# Nanobody variants against a DUF4258 domain-containing protein

Target, a DUF4258 domain-containing protein from Halobacteroidaceae: MLLSEFMLNGKCFRVEGTTHALERMKEREVDEELVAAIVLSLDHKLLEYNNTGEEVAIIDQEHNLAIIIEVREFKAVVITVINKANIHIKDGTKLEEIA

Starting nanobody, numbered sequentially along its chain: QVQLVESGGGLVQPGGSLRLSCVASGFDDSDYSFYSTGWFRQAPGKEREGLSRIYYRSEWATSYSDSVKGRFTISRDNAKNTVYLQMNSLKPEDTAVYYCARSAYKRGNNKPIDYWGQGTQVTVSS

All structures and effects described here were predicted by a structural model, and none was verified by measurement.

Trial 1. A quick pass on E59P/N109S predicted little change in binding. Binder Glu59 in CDR2 had made a backbone hydrogen bond to target Asp43, which proline only grazed. In CDR3, Ser109 kept the backbone bond to target His63, although binder Gly108 and Asn110 lost their hydrogen bonds to target Glu62 and His63, respectively. The starting design remained the incumbent.

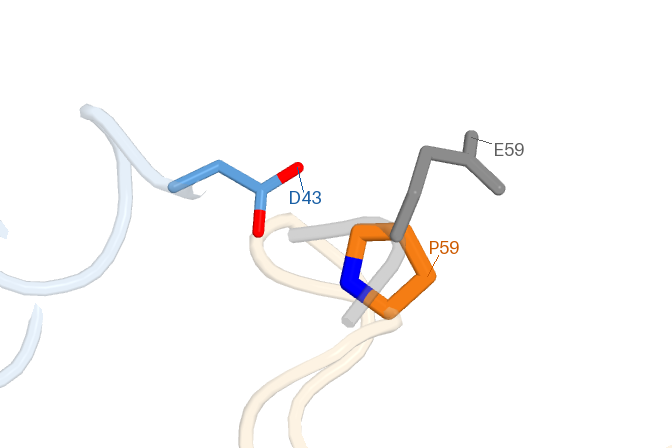
E59P near target Asp43, with the old side chain in gray, the new one in orange and target residues in blue. Here and below, any dashes link polar atoms that lie close in one sampled model; the discussion ignores those that don't recur across predictions.

Trial 2. With F34M/N110Y, the binder was expected to bind about equally well. In CDR1, Met34 retained phenylalanine's contacts with target Leu34, Ala37 and Ile38, but not His63. Binder Tyr110 left target Leu34 to lie against Glu29, Val30, His63 and Leu65, and hydrogen-bonded to the backbones of Asp31 and His63. Gains and losses may have cancelled, and neither replacement was kept.

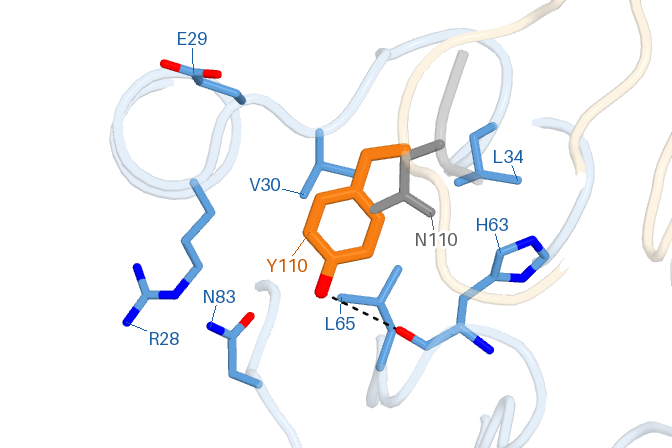
N110Y among target residues including Glu29, Val30, Leu34, His63 and Leu65.

Trial 3. When A61G/N109G was modeled, the complex was destabilized. Binder Ala61 had rested against target Phe6 and Leu40, and binder Asn109 had bonded through its backbone to target His63. The variant could not be placed reliably. Glycine may have removed useful packing or loosened the loops, but the two replacements were not separated. The incumbent stood.

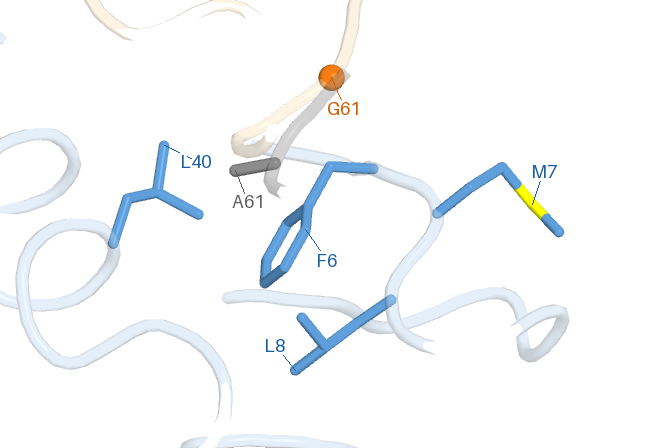
A61G with target Phe6, Met7, Leu8 and Leu40.

Trial 4. The R57W/Y105E change seemed to hurt predicted binding severely. Binder Arg57 had touched target Ser41, while binder Tyr105 had covered target Leu34 and hydrogen-bonded to its backbone and to target Asp31. No dependable pose emerged, and the pair was dropped. Putting a carboxylate near target Asp31 was a plausible cause, though the bulky tryptophan could also have contributed.

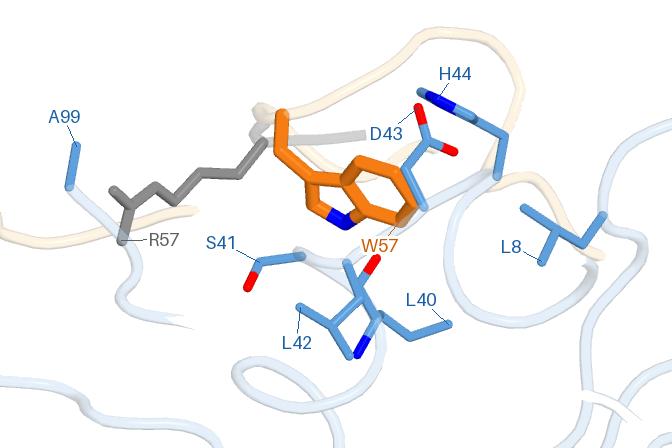
R57W laid onto the incumbent's pose, near target Leu40, Ser41, Asp43 and Ala99.

Trial 5. The W60N variant was predicted to leave the binder about as able to bind. Binder Trp60 had only brushed target Met7, and asparagine was similarly peripheral to target Glu5, Phe6 and Met7. The large ring apparently contributed little in this design. The incumbent kept tryptophan.

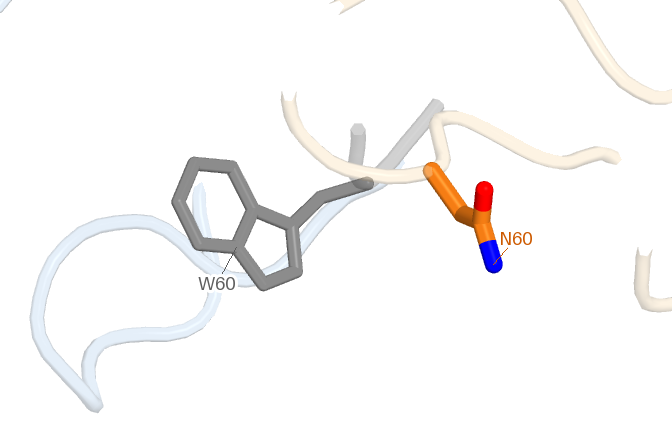
W60N, with the old binder laid onto the new pose and no target residue close enough to draw.

Trial 6. The E59P variant, built from the incumbent, was computed to be neither a stronger nor a weaker binder. Proline gave up the backbone hydrogen bond to target Asp43 and made no consistent contact in its place. As in trial 1, that bond appeared dispensable. The replacement was not carried forward.

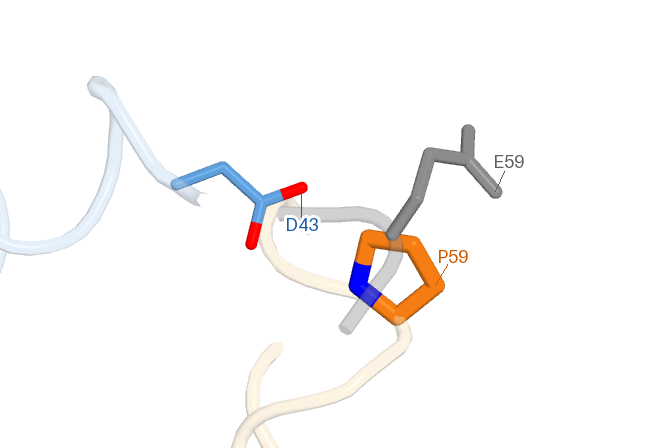
E59P beside target Asp43.

Trial 7. On a quick pass, R57S seemed binding-neutral in the model. Binder Arg57 had leaned on target Ser41, whereas the shorter serine scarcely reached target Leu40 and Ser41. This suggested that the arginine's packing was worth little. The incumbent was unchanged.

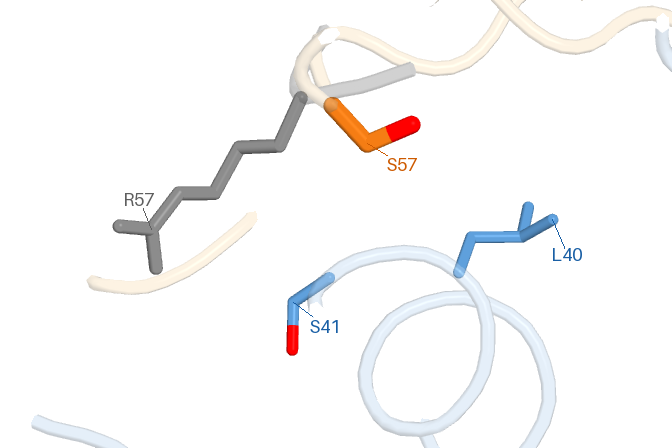
R57S near target Leu40 and Ser41, with the old binder laid onto the new pose.

Trial 8. With Y105P/G108A, the binder was expected to bind far worse. No trustworthy arrangement of the complex was found. Proline removed the ring and hydroxyl of binder Tyr105, which had engaged target Leu34 and Asp31. Alanine added a methyl where binder Gly108 had paired backbone to backbone with target Glu62. Either could also have distorted CDR3, and both were discarded.

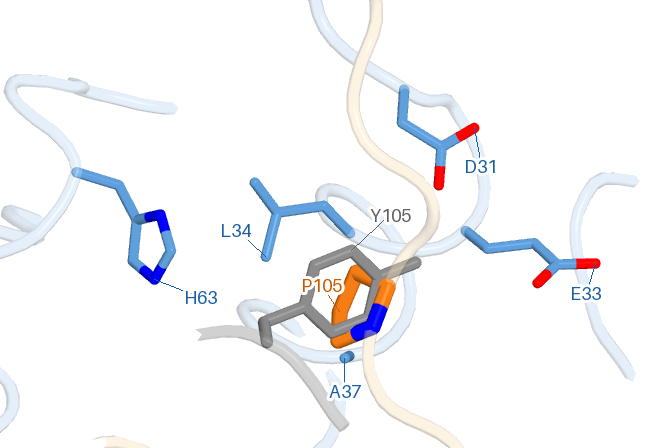
Y105P laid onto the incumbent's pose, with target Asp31, Glu33, Leu34, Ala37 and His63.

Trial 9. When N109Y was modeled, the stability of the complex was essentially unaffected. Binder Tyr109 made the same backbone hydrogen bond to target His63 as asparagine had. A contact made through the main chain probably explained why so different a side chain was tolerated. The incumbent retained Asn109.

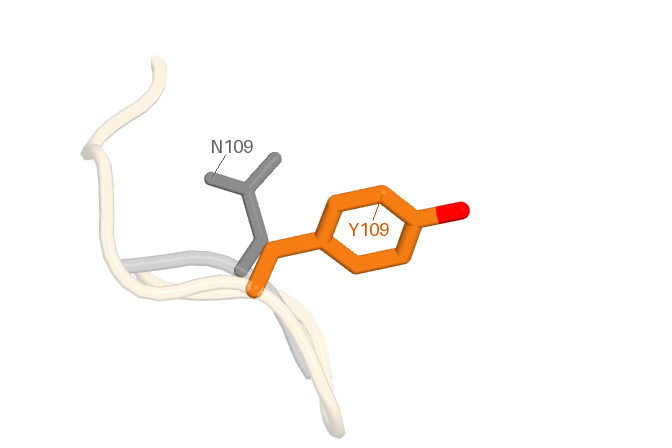
N109Y, with no target residue near enough to be shown.

Trial 10. The N110H change seemed to hurt predicted binding. Binder Asn110 had sat against target Leu34 and hydrogen-bonded to target His63, and the histidine variant had no reliable pose. Histidine may have failed to reproduce that bonding geometry. Size alone was an unlikely reason, since tyrosine had been tolerated alongside F34M in trial 2. Asn110 stayed.

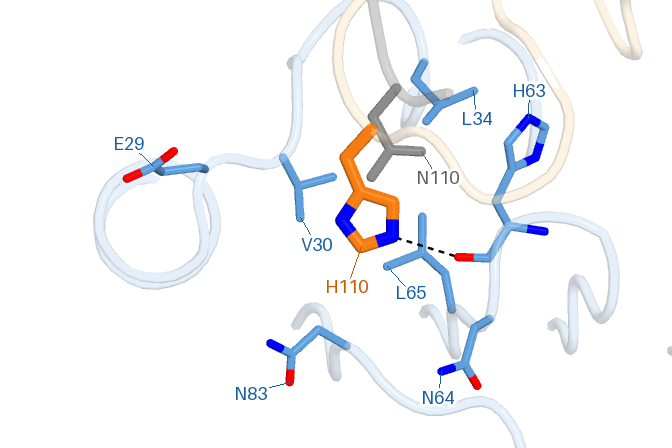
N110H with target residues including Leu34, His63, Asn64 and Leu65.

Trial 11. The F34Y variant was predicted to leave the binder far better able to bind. Binder Tyr34 preserved the ring's packing against target Leu34, Ala37, Ile38 and His63, and added both contact and a hydrogen bond with target Asp60. The new hydroxyl evidently suited a largely hydrophobic patch with a carboxylate at its edge. Although binder Asn109 lost its backbone bond to target His63, this variant became the incumbent.

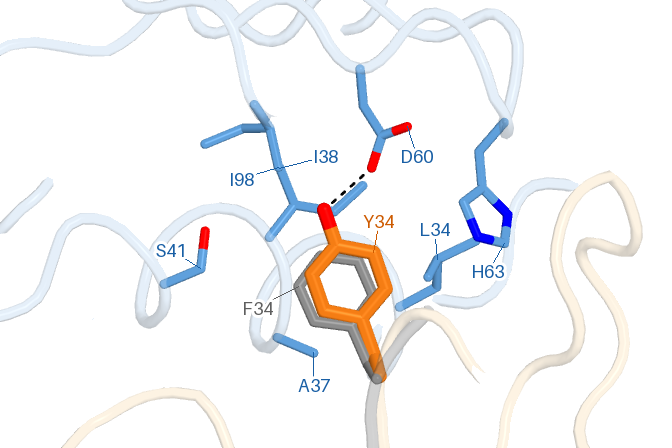
F34Y with target residues including Leu34, Ala37, Ile38, Asp60 and His63.

Trial 12. The Y34E variant, built from the new incumbent, was computed to be the weaker binder. Glutamate still touched target Leu34 and Ala37 but lost Ile38, His63 and Asp60. It lacked the ring's broad surface, and its charge was probably unwelcome near that aspartate. A new salt bridge from binder Arg57 to target Asp60 did not make up the difference, and Tyr34 was retained.

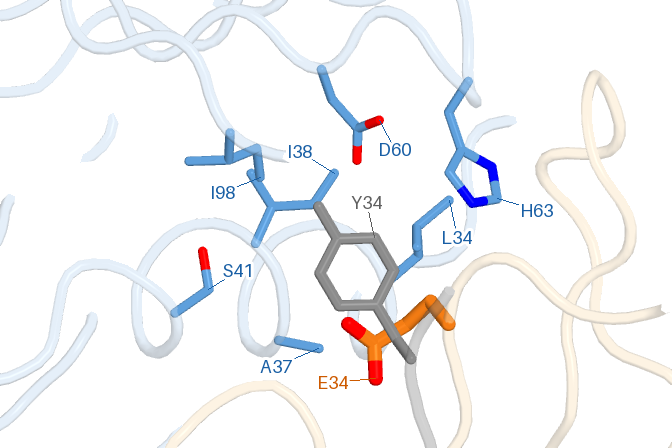
Y34E with target residues including Leu34, Ala37, Ile38 and Asp60.

Trial 13. A quick pass on Y105F/N110D predicted weaker binding. Binder Phe105 lay against target Asp31, Glu33 and Leu34 without tyrosine's hydrogen bonds. Binder Asp110 kept asparagine's contacts with target Leu34 and His63, but brought negative charge toward an acidic region. Binder Gly108 also lost its backbone bond to target Glu62. The missing hydroxyl, the added charge or both could have been responsible, and the pair was rejected.

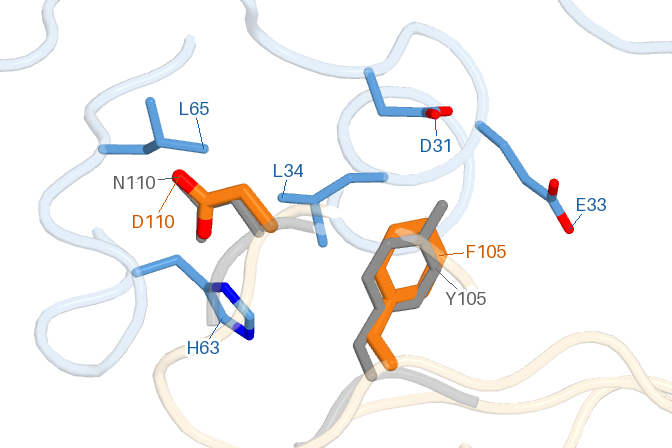
Y105F/N110D with target Asp31, Glu33, Leu34, His63 and Leu65.

Trial 14. With Y34I/N109S, the binder was expected to bind much worse. The variant could not be positioned with confidence. Binder Asn109 had hardly touched target His63, and serine had been tolerated there in trial 1. Suspicion therefore fell mainly on the branched isoleucine, which offered neither a flat ring nor a hydroxyl for target Asp60, although it was not tested alone. The incumbent stood.

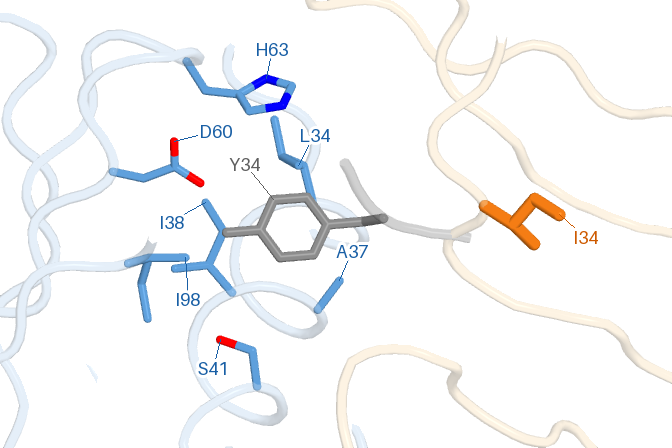
Y34I laid onto the incumbent's pose, near target Leu34, Ala37, Ile38, Asp60 and His63.

Trial 15. When K106R was modeled, the complex was about as stable as before. Both lysine and arginine at this CDR3 position only skimmed target His63, and the charge was conserved. Backbone bonds from binder Glu59 to target Asp43 and from binder Thr62 to target Met7 disappeared without evident cost. The incumbent did not change.

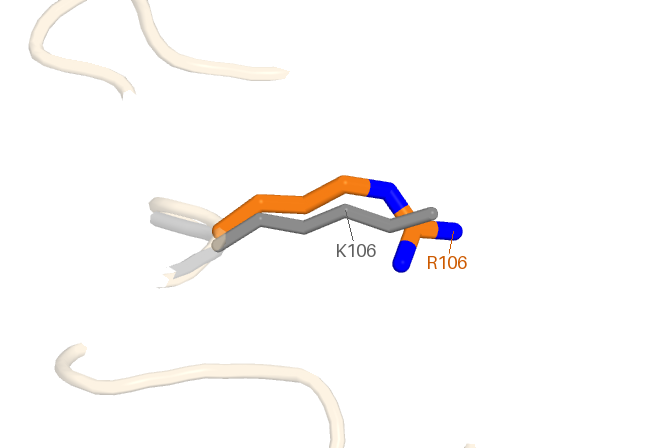
K106R, with no target residue within drawing distance.

Trial 16. The Y56N/K106R change seemed to help predicted binding. Neither tyrosine nor asparagine at binder position 56 in CDR2 touched the target consistently, and binder Arg106 still only grazed target His63. Binder Gly108 lost its backbone bond to target Glu62, so the contacts did not explain the gain. Because K106R alone had been neutral, the result pointed to Y56N, by itself or together with the arginine. Both replacements entered the incumbent.

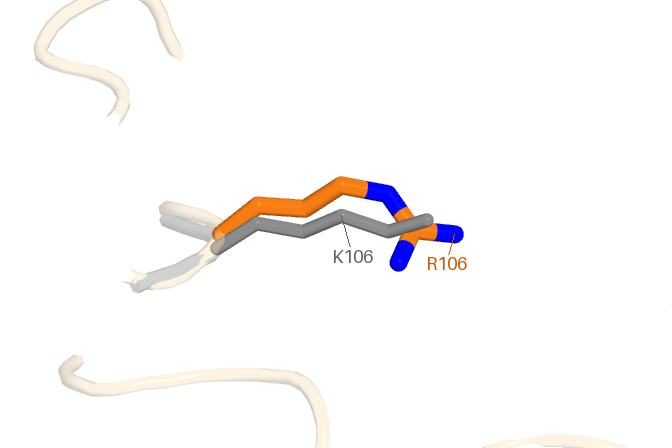
The K106R replacement of Y56N/K106R, with no target residue close enough to draw.

Trial 17. The A61I/N109K variant was predicted to leave the binder better able to bind. Whereas binder Ala61 had contacted target Phe6 and Leu40, Ile61 packed against target Met7 and paired with its backbone, a pairing that binder Thr62 lost. Binder Ser58 gained packing and a hydrogen bond at target Leu40, and binder Trp60 traded target His44 for Met7. Binder Lys109 restored the backbone bond to target His63. CDR2 may have settled better along the target's strand, and lysine may have suited the acidic surroundings, but neither replacement was isolated. Both were kept.

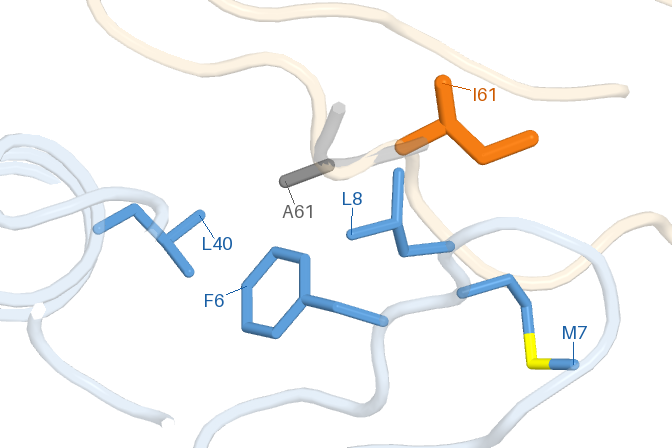
A61I with target Phe6, Met7, Leu8 and Leu40.

The best design overall carried F34Y/Y56N/A61I/K106R/N109K. Its interface was modeled with confidence, and it was predicted to bind far better than the start.

Final sequence: QVQLVESGGGLVQPGGSLRLSCVASGFDDSDYSYYSTGWFRQAPGKEREGLSRIYNRSEWITSYSDSVKGRFTISRDNAKNTVYLQMNSLKPEDTAVYYCARSAYRRGKNKPIDYWGQGTQVTVSS

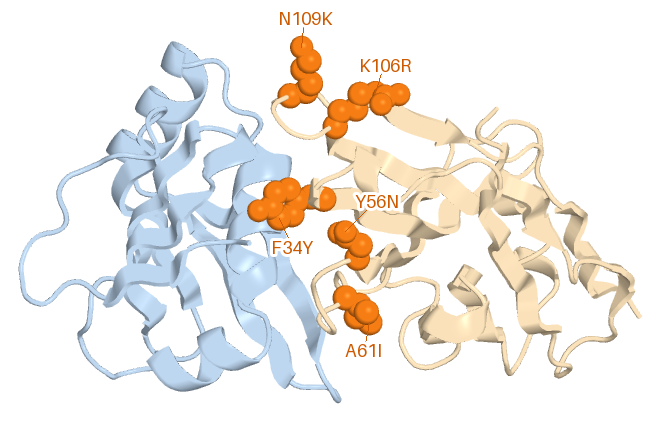
The whole final complex, with the target in pale blue, the binder in pale orange and side chains that differ from the start as orange spheres.

The predictions most clearly favored tyrosine at binder position 34, with its ring against target Leu34, Ala37, Ile38 and His63 and its hydroxyl available to target Asp60. In CDR3 they favored keeping Tyr105 for target Asp31 and Leu34, and Asn110 for target Leu34 and His63. Binder Ser33 also hydrogen-bonded to target His63, and binder Arg107 formed a salt bridge with target Glu62, though neither was varied.

In CDR2, the predictions favored a hydrophobic Ile61 beside target Met7, tested together with Lys109, and Asn56, tested together with Arg106. Binder Trp60 ended up against a hydrophobic surface that included target Phe6, Leu8, Phe13 and Leu47, so its earlier tolerance of asparagine might no longer hold. Binder positions 57, 59 and 109 accepted quite different side chains.

The predictions disfavored glutamate at binder position 34 and histidine at 110. They also disfavored the paired replacements that put isoleucine at 34, introduced glycines at 61 and 109, or removed Tyr105. Overall, they favored aromatic rings over the target's helical hydrophobic patch, carrying hydrogen-bond donors for the aspartates at its edges.